# Editing a nanobody against a DUF2285 domain-containing protein

The target is a DUF2285 domain-containing protein from an unclassified Mesorhizobium.

Target sequence: MEEEAWIDNETPELAEVTPYDVAHFQTYAVLLMSEAMGLDWRKVARAILNIDAERQPERARRAWTSHLARARWLATSGCGQLQSDRLQ

Starting nanobody, numbered sequentially along the chain: QVQLVESGGGVVQPGRSLRLSCAASGFDIFLYRMGWYRQAPGKQRELVAYIGRFSMNKRYADSVKGRFTISRDNSKNTMYLQMNSLKPEDTAVYYCARKLSYNGPVDYWGQGTQVTVSS

Co-folded model of the target and the binder:
Amino acid sequence: MEEEAWIDNETPELAEVTPYDVAHFQTYAVLLMSEAMGLDWRKVARAILNIDAERQPERARRAWTSHLARARWLATSGCGQLQSDRLQ
Amino acid sequence: QVQLVESGGGVVQPGRSLRLSCAASGFDIFLYRMGWYRQAPGKQRELVAYIGRFSMNKRYADSVKGRFTISRDNSKNTMYLQMNSLKPEDTAVYYCARKLSYNGPVDYWGQGTQVTVSS
């Protein structure tokens, strides 16, 4: 429902899944797919993060880099945490 | 320049099929949320089919579920609407649109293509 959640300039670097992460799971999935396709990061920042890399290149690069890193973490380490919460 | 150009409209008998095309330029259609809208005479435009980024989250208006299918061909930068089992109430100008969100506004419209379903 909330596919238009605010995009921060950087994701949290916490070892736990945060409410921000939950609100952005689809964004993370799309970022991983865009990486797998080798898409231009400037196009990805505009389309997926809604940041114009021509107007705000440092903001766009920072947002793209951090969200992609967070997406990778969620796809590997974060998954384990979500399953562990279920067992508690 | 973002452009959306619809084609494939026409006059058909009830029960027949049409496929509409939306050729996009100025952006990679696969990266964006897209929709098909229609507008019958005297009525407001209504969203009839939606497709999310990377073809995720396809959604349809109740009136067309099971009959219409939205899809894209990334290699042709083109979105499609397959319309089966057409009814007279499907008569409208059909527009493709690039959307900011499912429930959000359209930032670019096509020019529209007429579909007429009559005996």
């Amino acid at each position: 429902m909330e596919e238009e959640a605010w995009i921060d300039n950087e994701t949290p670097e916490l070892a736990e899944v945060t409410p921000y992460d939950v609100a952005h799971f689809q964004t993370y999935a799309v970022l991983l797919m865009s990486e797998a396709m080798g898409l231009d990061w400037r196009k990805v920042a505009r389309a997926i993060l809604n940041i114009d890399a021509e107007r705000q290149p440092e903001r766009a690069r920072r947002a793209w880099t951090s969200h992609l890193a967070r997406a990778r973490w969620l796809a590997t380490s974060g998954c384990g945490q979500l399953q562990s919460d279920r067992l508690q | 320049q973002v452009q959306l150009v619809e084609s494939g409209g026409g006059v058909v008998q009830p029960g027949r099929s049409l496929r509409l095309s939306c050729a996009a330029s100025g952006f990679d259609i696969f990266l964006y949320r897209m929709g098909w809208y229609r507008q019958a005479p005297g009525k407001q435009r209504e969203l009839v089919a939606y497709i999310g980024r990377f073809s995720m989250n396809k959604r349809y208006a109740d009136s067309v579920k099971g009959r219409f299918t939205i899809s894209r061909d990334n290699s042709k930068n083109t979105m499609y609407l397959q319309m089966n089992s057409l009814k007279p109430e499907d008569t409208a100008v059909y527009y493709c649109a690039r959307k900011l969100s499912y429930n959000g506004p359209v930032d670019y419209w096509g020019q529209g293509t007429q579909v007429t379903v009559s005996s």

Nothing here is measured: every structure and outcome is a computed prediction.

## Trial 1

How do I to A at position 29 and M to L at position 56 affect the starting binder, our first incumbent?

Prediction: The variant probably outperforms it and becomes the incumbent, carrying both edits forward.

Position 29, in CDR1, makes no lasting target contact before or after. In CDR2, M56 rests against target Q26 and M33, while L56 keeps only Q26. These contacts do not explain the gain, and neither edit can be credited alone.

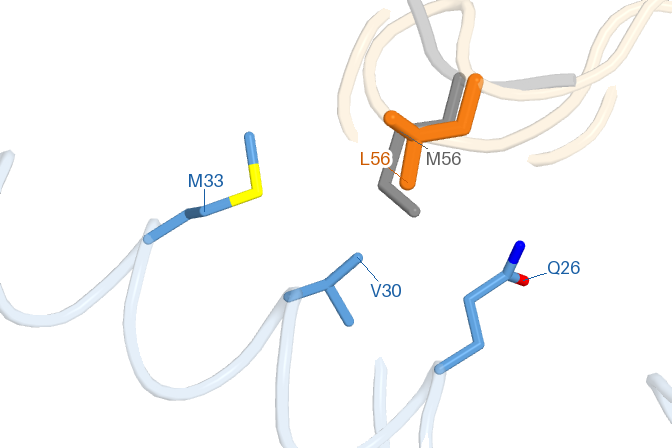
M to L at position 56 near target Q26, V30 and M33, with the old side chain gray, the new one orange and target residues blue. Throughout, dashed lines are the polar contacts of just the one model drawn; the discussion ignores those that don't recur across predictions.

## Trial 2

Do A to I at position 29 and R to F at position 53 make a stronger binder than the incumbent?

Prediction: No, a far weaker one.

Binder R53, in CDR2, lies against target V30 and hydrogen-bonds to Q26 and the backbone of I48. Phenylalanine cannot make those bonds, which may matter, but the variant has no reliable placement and position 29 changes too.

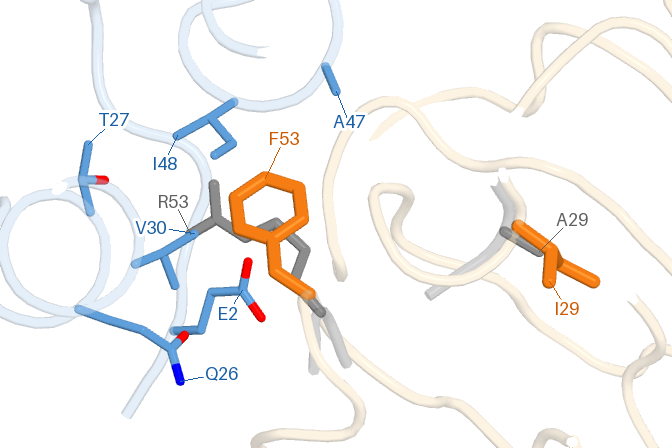
R to F at position 53 and A to I at position 29, with target Q26, V30 and I48.

## Trial 3

Should you prioritize R to F at position 53 with L to F at position 56?

Prediction: No, expected binding falls.

Two rigid rings replace binder side chains that both meet target Q26. They may crowd this spot, though the modelled complex is too uncertain to show it.

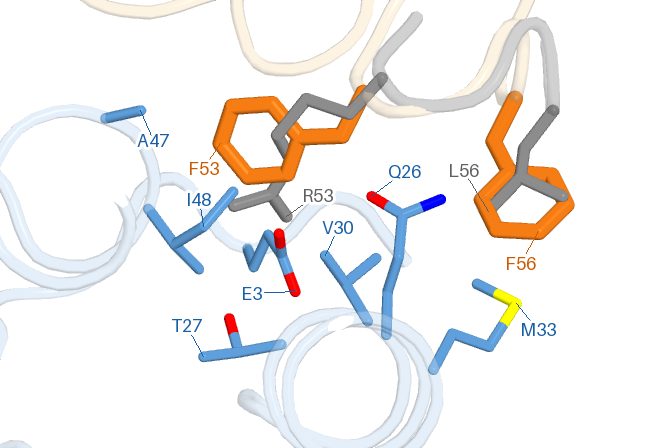
R to F at position 53 and L to F at position 56, with target Q26, V30 and M33.

## Trial 4

How do F to V at position 54 and R to D at position 98 affect the binder?

Prediction: It probably underperforms the incumbent by a wide margin.

Binder F54, in CDR2, covers a hydrophobic helical patch of target V30, M33 and M37. In CDR3, aspartate should relieve repulsion between binder R98 and target R46. Losing the ring may outweigh that relief, but no dependable complex emerges.

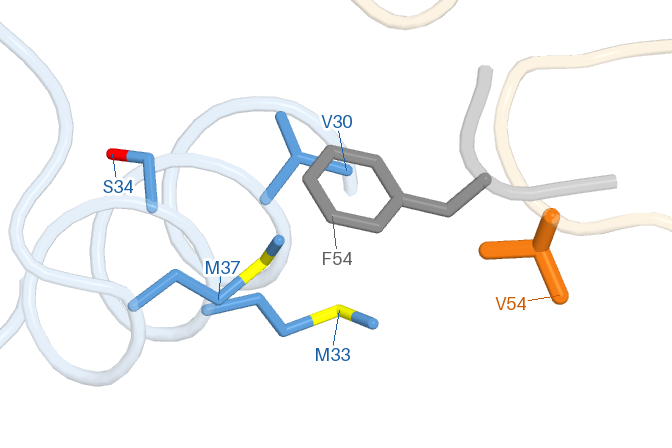
F to V at position 54, overlaid on the earlier design's pose, with target V30, M33, S34 and M37.

## Trial 5

Does L to Y at position 56 give a stronger binder than the incumbent?

Prediction: No, a much weaker one.

Binder L56 sits against target Q26, and this edit alone leaves the docking uncertain. A plausible reading is that the site accepts an aliphatic chain more readily than a bulky ring.

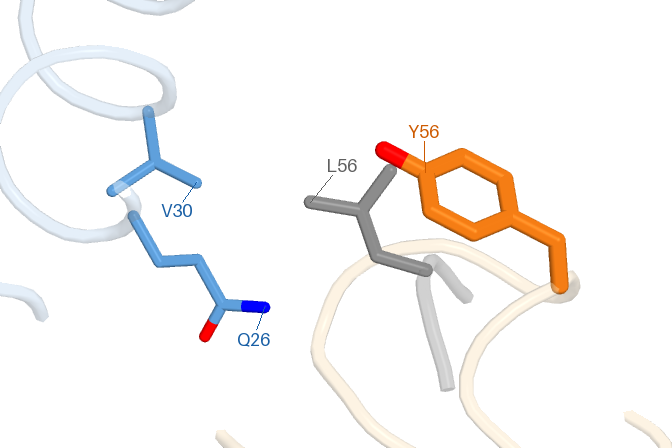
L to Y at position 56, overlaid on the earlier design's pose, with target Q26 and V30.

## Trial 6

Is L to D at position 56 with S to T at position 101 worth prioritizing?

Prediction: No, computed binding drops sharply.

Binder S101, in CDR3, only grazes target E3 and E4. Aspartate replaces the leucine beside target Q26 with a short, charged group that may be costly to bury. Without a trustworthy structure, either edit could be responsible.

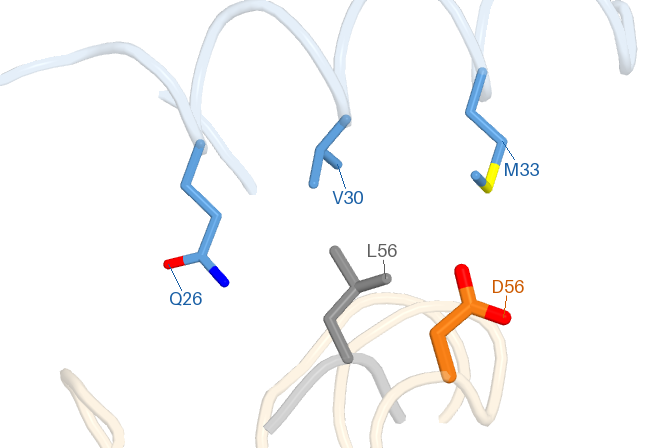
L to D at position 56, with target Q26, V30 and M33.

## Trial 7

What do Y to E at position 32 and F to I at position 54 do to the binder?

Prediction: It probably falls far behind the incumbent.

Binder Y32, in CDR1, leans on target A47, while binder F54 covers the hydrophobic patch. The variant finds no convincing fit, perhaps because removing both rings strips away too much nonpolar surface.

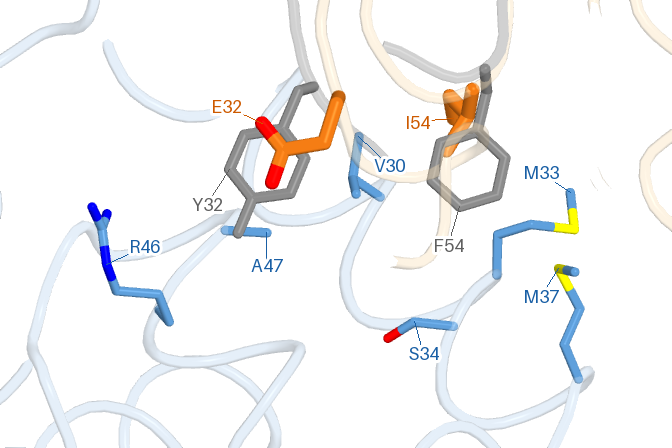
F to I at position 54 and Y to E at position 32, with target V30, M33, M37 and A47.

## Trial 8

Is the variant with N to Y at position 57 a stronger binder than the incumbent?

Prediction: No, it is about equivalent, and the edit is not kept.

This CDR2 position trades a hydrogen bond to target E2 for contact with target M1, which binder Y102 now also touches. Binder R53 loses its bond to the target's I48 backbone. The gains and losses appear to cancel.

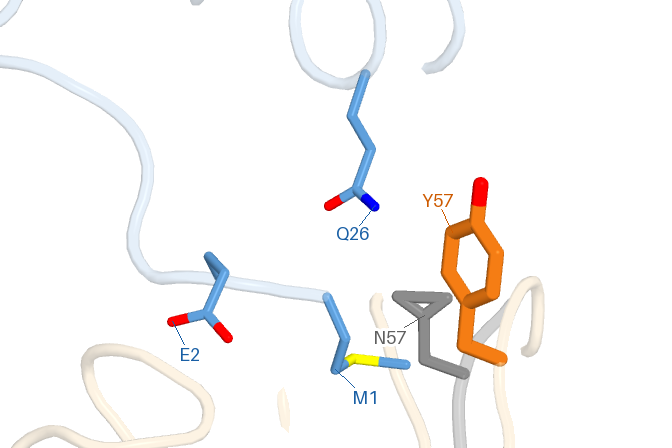
N to Y at position 57, with target M1, E2 and Q26.

## Trial 9

Should you prioritize L to Y at position 31 with L to Y at position 100?

Prediction: No, modelled binding declines.

Binder L31, in CDR1, nestles against target L39 and A47, whereas binder L100, in CDR3, only skims target E4 and N50. Tyrosine may be too large at position 31, but the new contacts are unresolved and the edits are not separated.

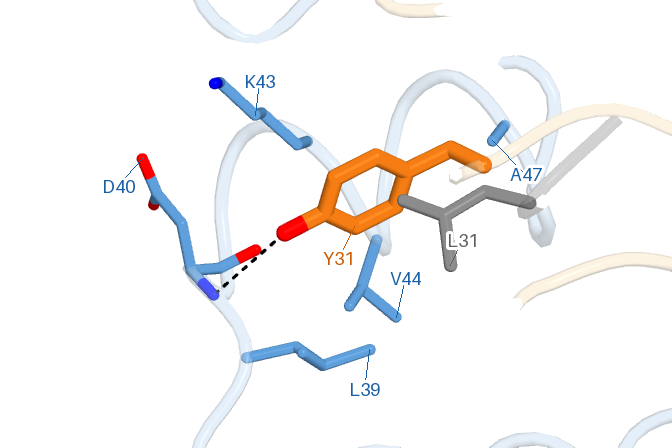
L to Y at position 31, with target L39, V44 and A47.

## Trial 10

How does the binder fare with Y to F at position 32 and L to M at position 56?

Prediction: It probably does far worse than the incumbent.

The binder loses a hydroxyl from the ring beside target A47 and regains its original methionine where leucine meets target Q26. Both edits look mild, yet the variant cannot be placed reliably. The contacts offer no clear reason.

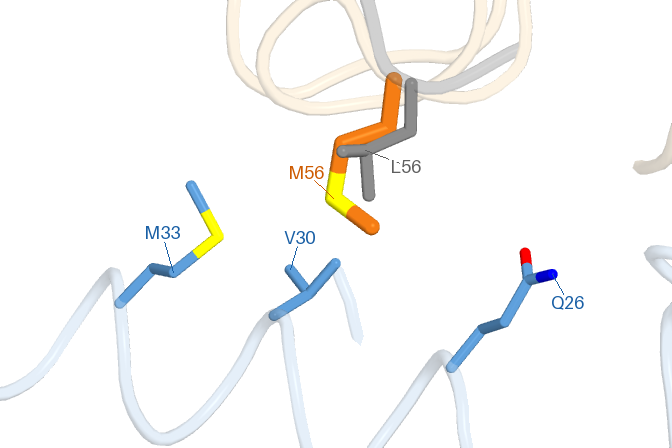
L to M at position 56, with target Q26, V30 and M33.

## Trial 11

Do D to E at position 28 and R to F at position 53 strengthen binding over the incumbent?

Prediction: No, it stays about level, and the incumbent remains.

Binder E28, in CDR1, preserves the salt bridge to target K43. Binder F53 gives up arginine's hydrogen bonds but lies against target V30 and I48, while binder D107 gains a salt bridge to target R46. Phenylalanine is therefore tolerated here in at least one combination.

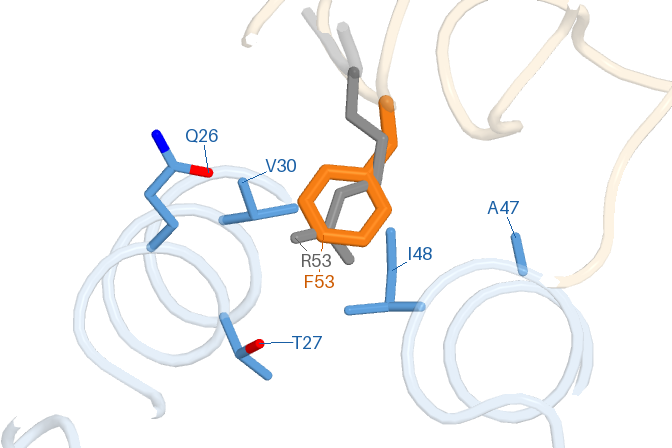
R to F at position 53, with target Q26, V30 and I48.

## Trial 12

Does D to E at position 28 with N to S at position 57 deserve priority?

Prediction: Yes, expected binding rises, and both edits join the incumbent.

The longer binder E28 rests along target K43 as well as pairing with its charge. Binder S57 loses the hydrogen bond to target E2 and just brushes Q26, while binder F30 gains contact with target L39. Glutamate's reach may help, though its contribution is not isolated.

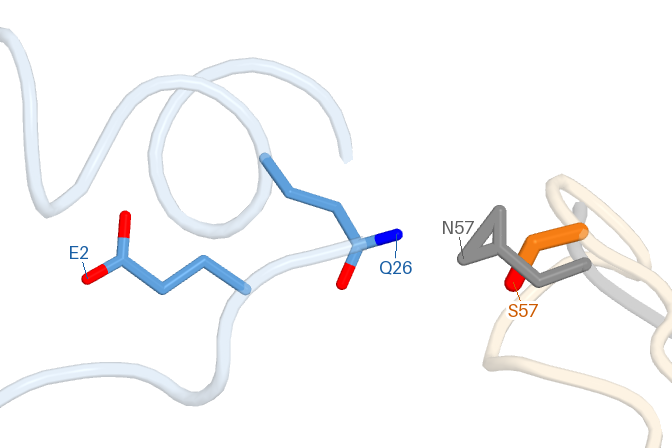
N to S at position 57, with target E2 and Q26.

## Trial 13

How do L to A at position 31 and R to K at position 33 affect the binder?

Prediction: It probably underperforms the incumbent badly.

Alanine removes most of the side chain touching target L39 and A47. Lysine keeps the charge of binder R33, in CDR1, but may not reproduce its salt bridge to target E4. Either could explain why no credible binding mode appears.

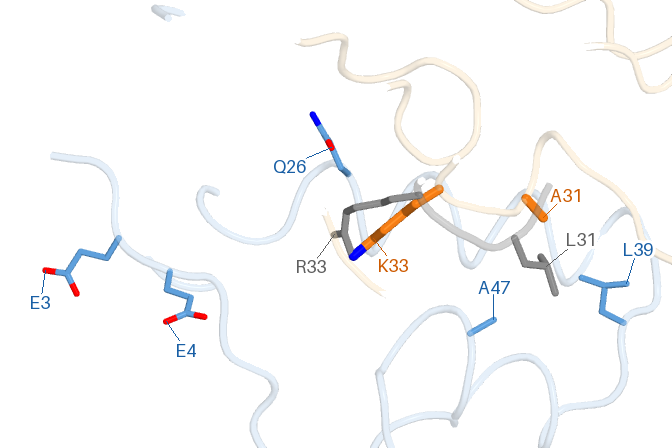
L to A at position 31 and R to K at position 33, with target E4, L39 and A47.

## Trial 14

Does F to V at position 30 make a stronger binder than the incumbent?

Prediction: Yes, a far stronger one, which becomes the incumbent.

This CDR1 position keeps its contact with target M37 and lets go of L39. Binder L31 now also reaches target V44 and I48, binder R53 hydrogen-bonds to the target's A47 backbone, and binder R98 no longer sits close to target R46. The smaller side chain seems to let its neighbours settle more snugly.

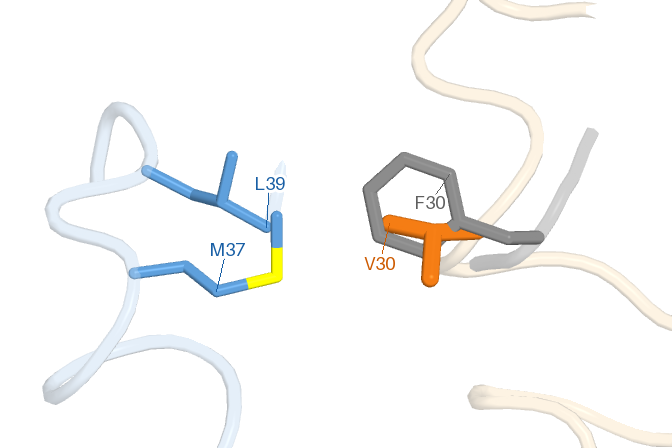
F to V at position 30, with target M37 and L39.

## Trial 15

Should you prioritize L to S at position 31 with R to H at position 53?

Prediction: No, computed binding falls steeply.

Binder L31 fits among target L39, V44, A47 and I48, a cluster that small, polar serine hardly reaches. Binder H53 retains target V30 and I48 but loses the backbone bond to A47. Among other shifts, binder R33 loses a salt bridge to target E2, and binder R98 again nears target R46. Several of these changes probably add up.

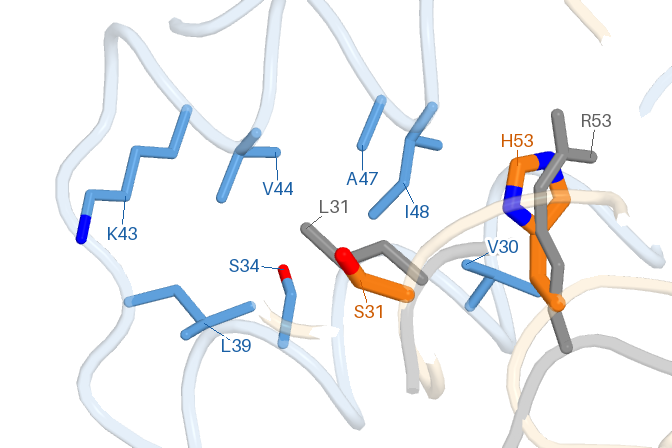
L to S at position 31 and R to H at position 53, with target V30, L39, V44, A47 and I48.

## Trial 16

What happens with L to T at position 31 and R to G at position 53?

Prediction: The variant probably trails the incumbent by a long way.

Threonine offers the target's hydrophobic cluster less surface, and glycine has no side chain to reach target V30, A47 or I48. Both anchors are plausibly weakened, although the resulting arrangement is uncertain.

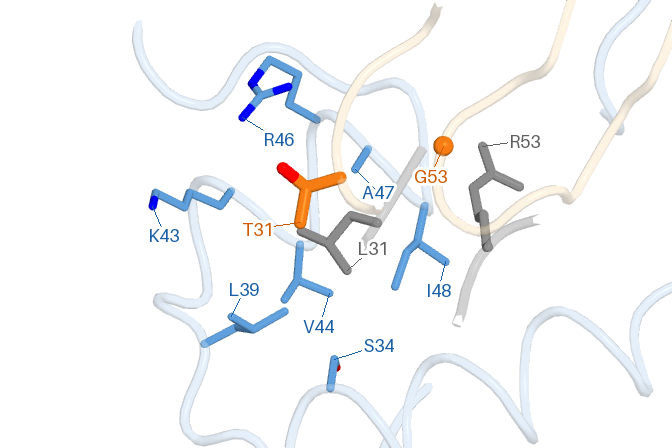
L to T at position 31 and R to G at position 53, with target L39, V44, A47 and I48.

## Trial 17

Do R to Y at position 53 and F to D at position 54 give a stronger binder than the incumbent?

Prediction: No, a much weaker one.

Tyrosine replaces the arginine bonded to the target's A47 backbone, and aspartate puts a charge where a ring covers target V30, M33, S34 and M37. That mostly nonpolar surface likely disfavors charge, but there is no firm structure to confirm it.

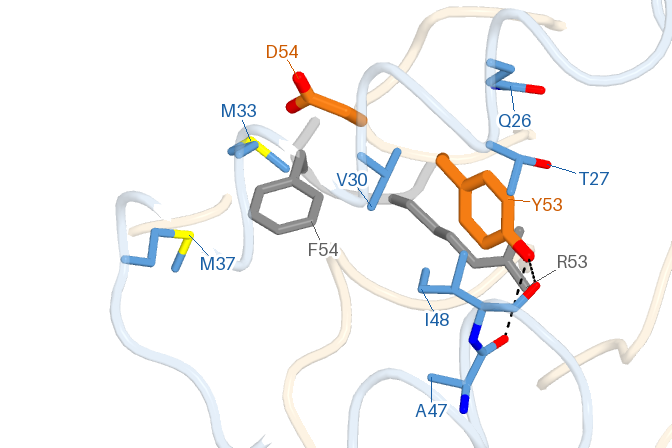
R to Y at position 53 and F to D at position 54, with target V30, M33, M37 and A47.

## Trial 18

Is F to Y at position 54 with L to W at position 100 worth prioritizing?

Prediction: No, expected binding falls.

Binder Y54 keeps the ring's contacts and adds hydrogen bonds to the side chain and backbone of target S34. Position 100, previously without a steady partner, now grazes target A47 and N50. However, binder E28 stops resting along target K43, and binder Y50 loses its hydrogen bond to target E2. The new bonds may not repay those losses.

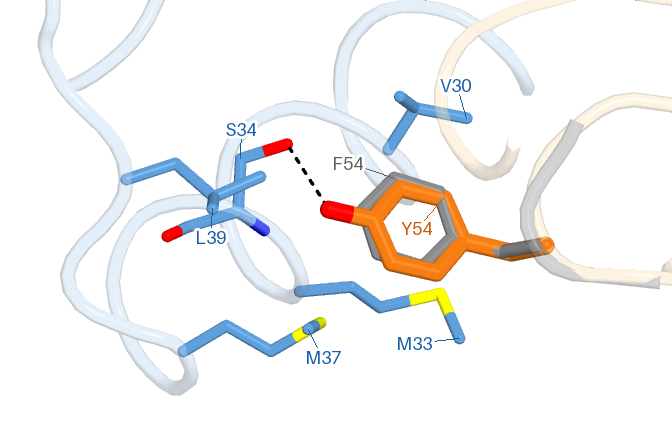
F to Y at position 54, with target V30, M33, S34 and M37.

## The resulting design

The best design comes from trial 14: QVQLVESGGGVVQPGRSLRLSCAASGFEAVLYRMGWYRQAPGKQRELVAYIGRFSLSKRYADSVKGRFTISRDNSKNTMYLQMNSLKPEDTAVYYCARKLSYNGPVDYWGQGTQVTVSS

It carries A29 and L56 from trial 1, E28 and S57 from trial 12, and V30 from trial 14. It is predicted to bind far better than the start, with moderate confidence in its interface.

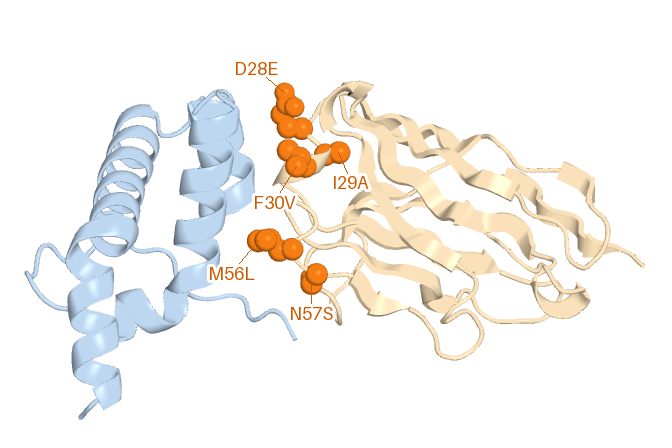
The final complex, with the target pale blue, the binder pale orange and side chains that differ from the start as orange spheres.

## What this target wants

The predictions favor two hydrophobic anchors: leucine at binder position 31 for target L39, V44, A47 and I48, and phenylalanine at position 54 for target V30, M33, S34 and M37. Beside them, they prefer valine over phenylalanine at position 30, the clearest single gain, and leucine at position 56, which ends up against target M33. Binder Y32 also covers target A47.

Polar contacts complete the favored interface. Binder E28 pairs with target K43, and binder R33, Y50 and S57 gather around target E2. Binder R53 combines packing with a bond to the target's backbone, though phenylalanine can stand in for it in one pairing.

The predictions argue against rings or negative charge at position 56, and against smaller, more polar or bulkier replacements for either anchor. Of these warnings, only tyrosine at position 56 is tested alone; the rest are inferred from paired edits.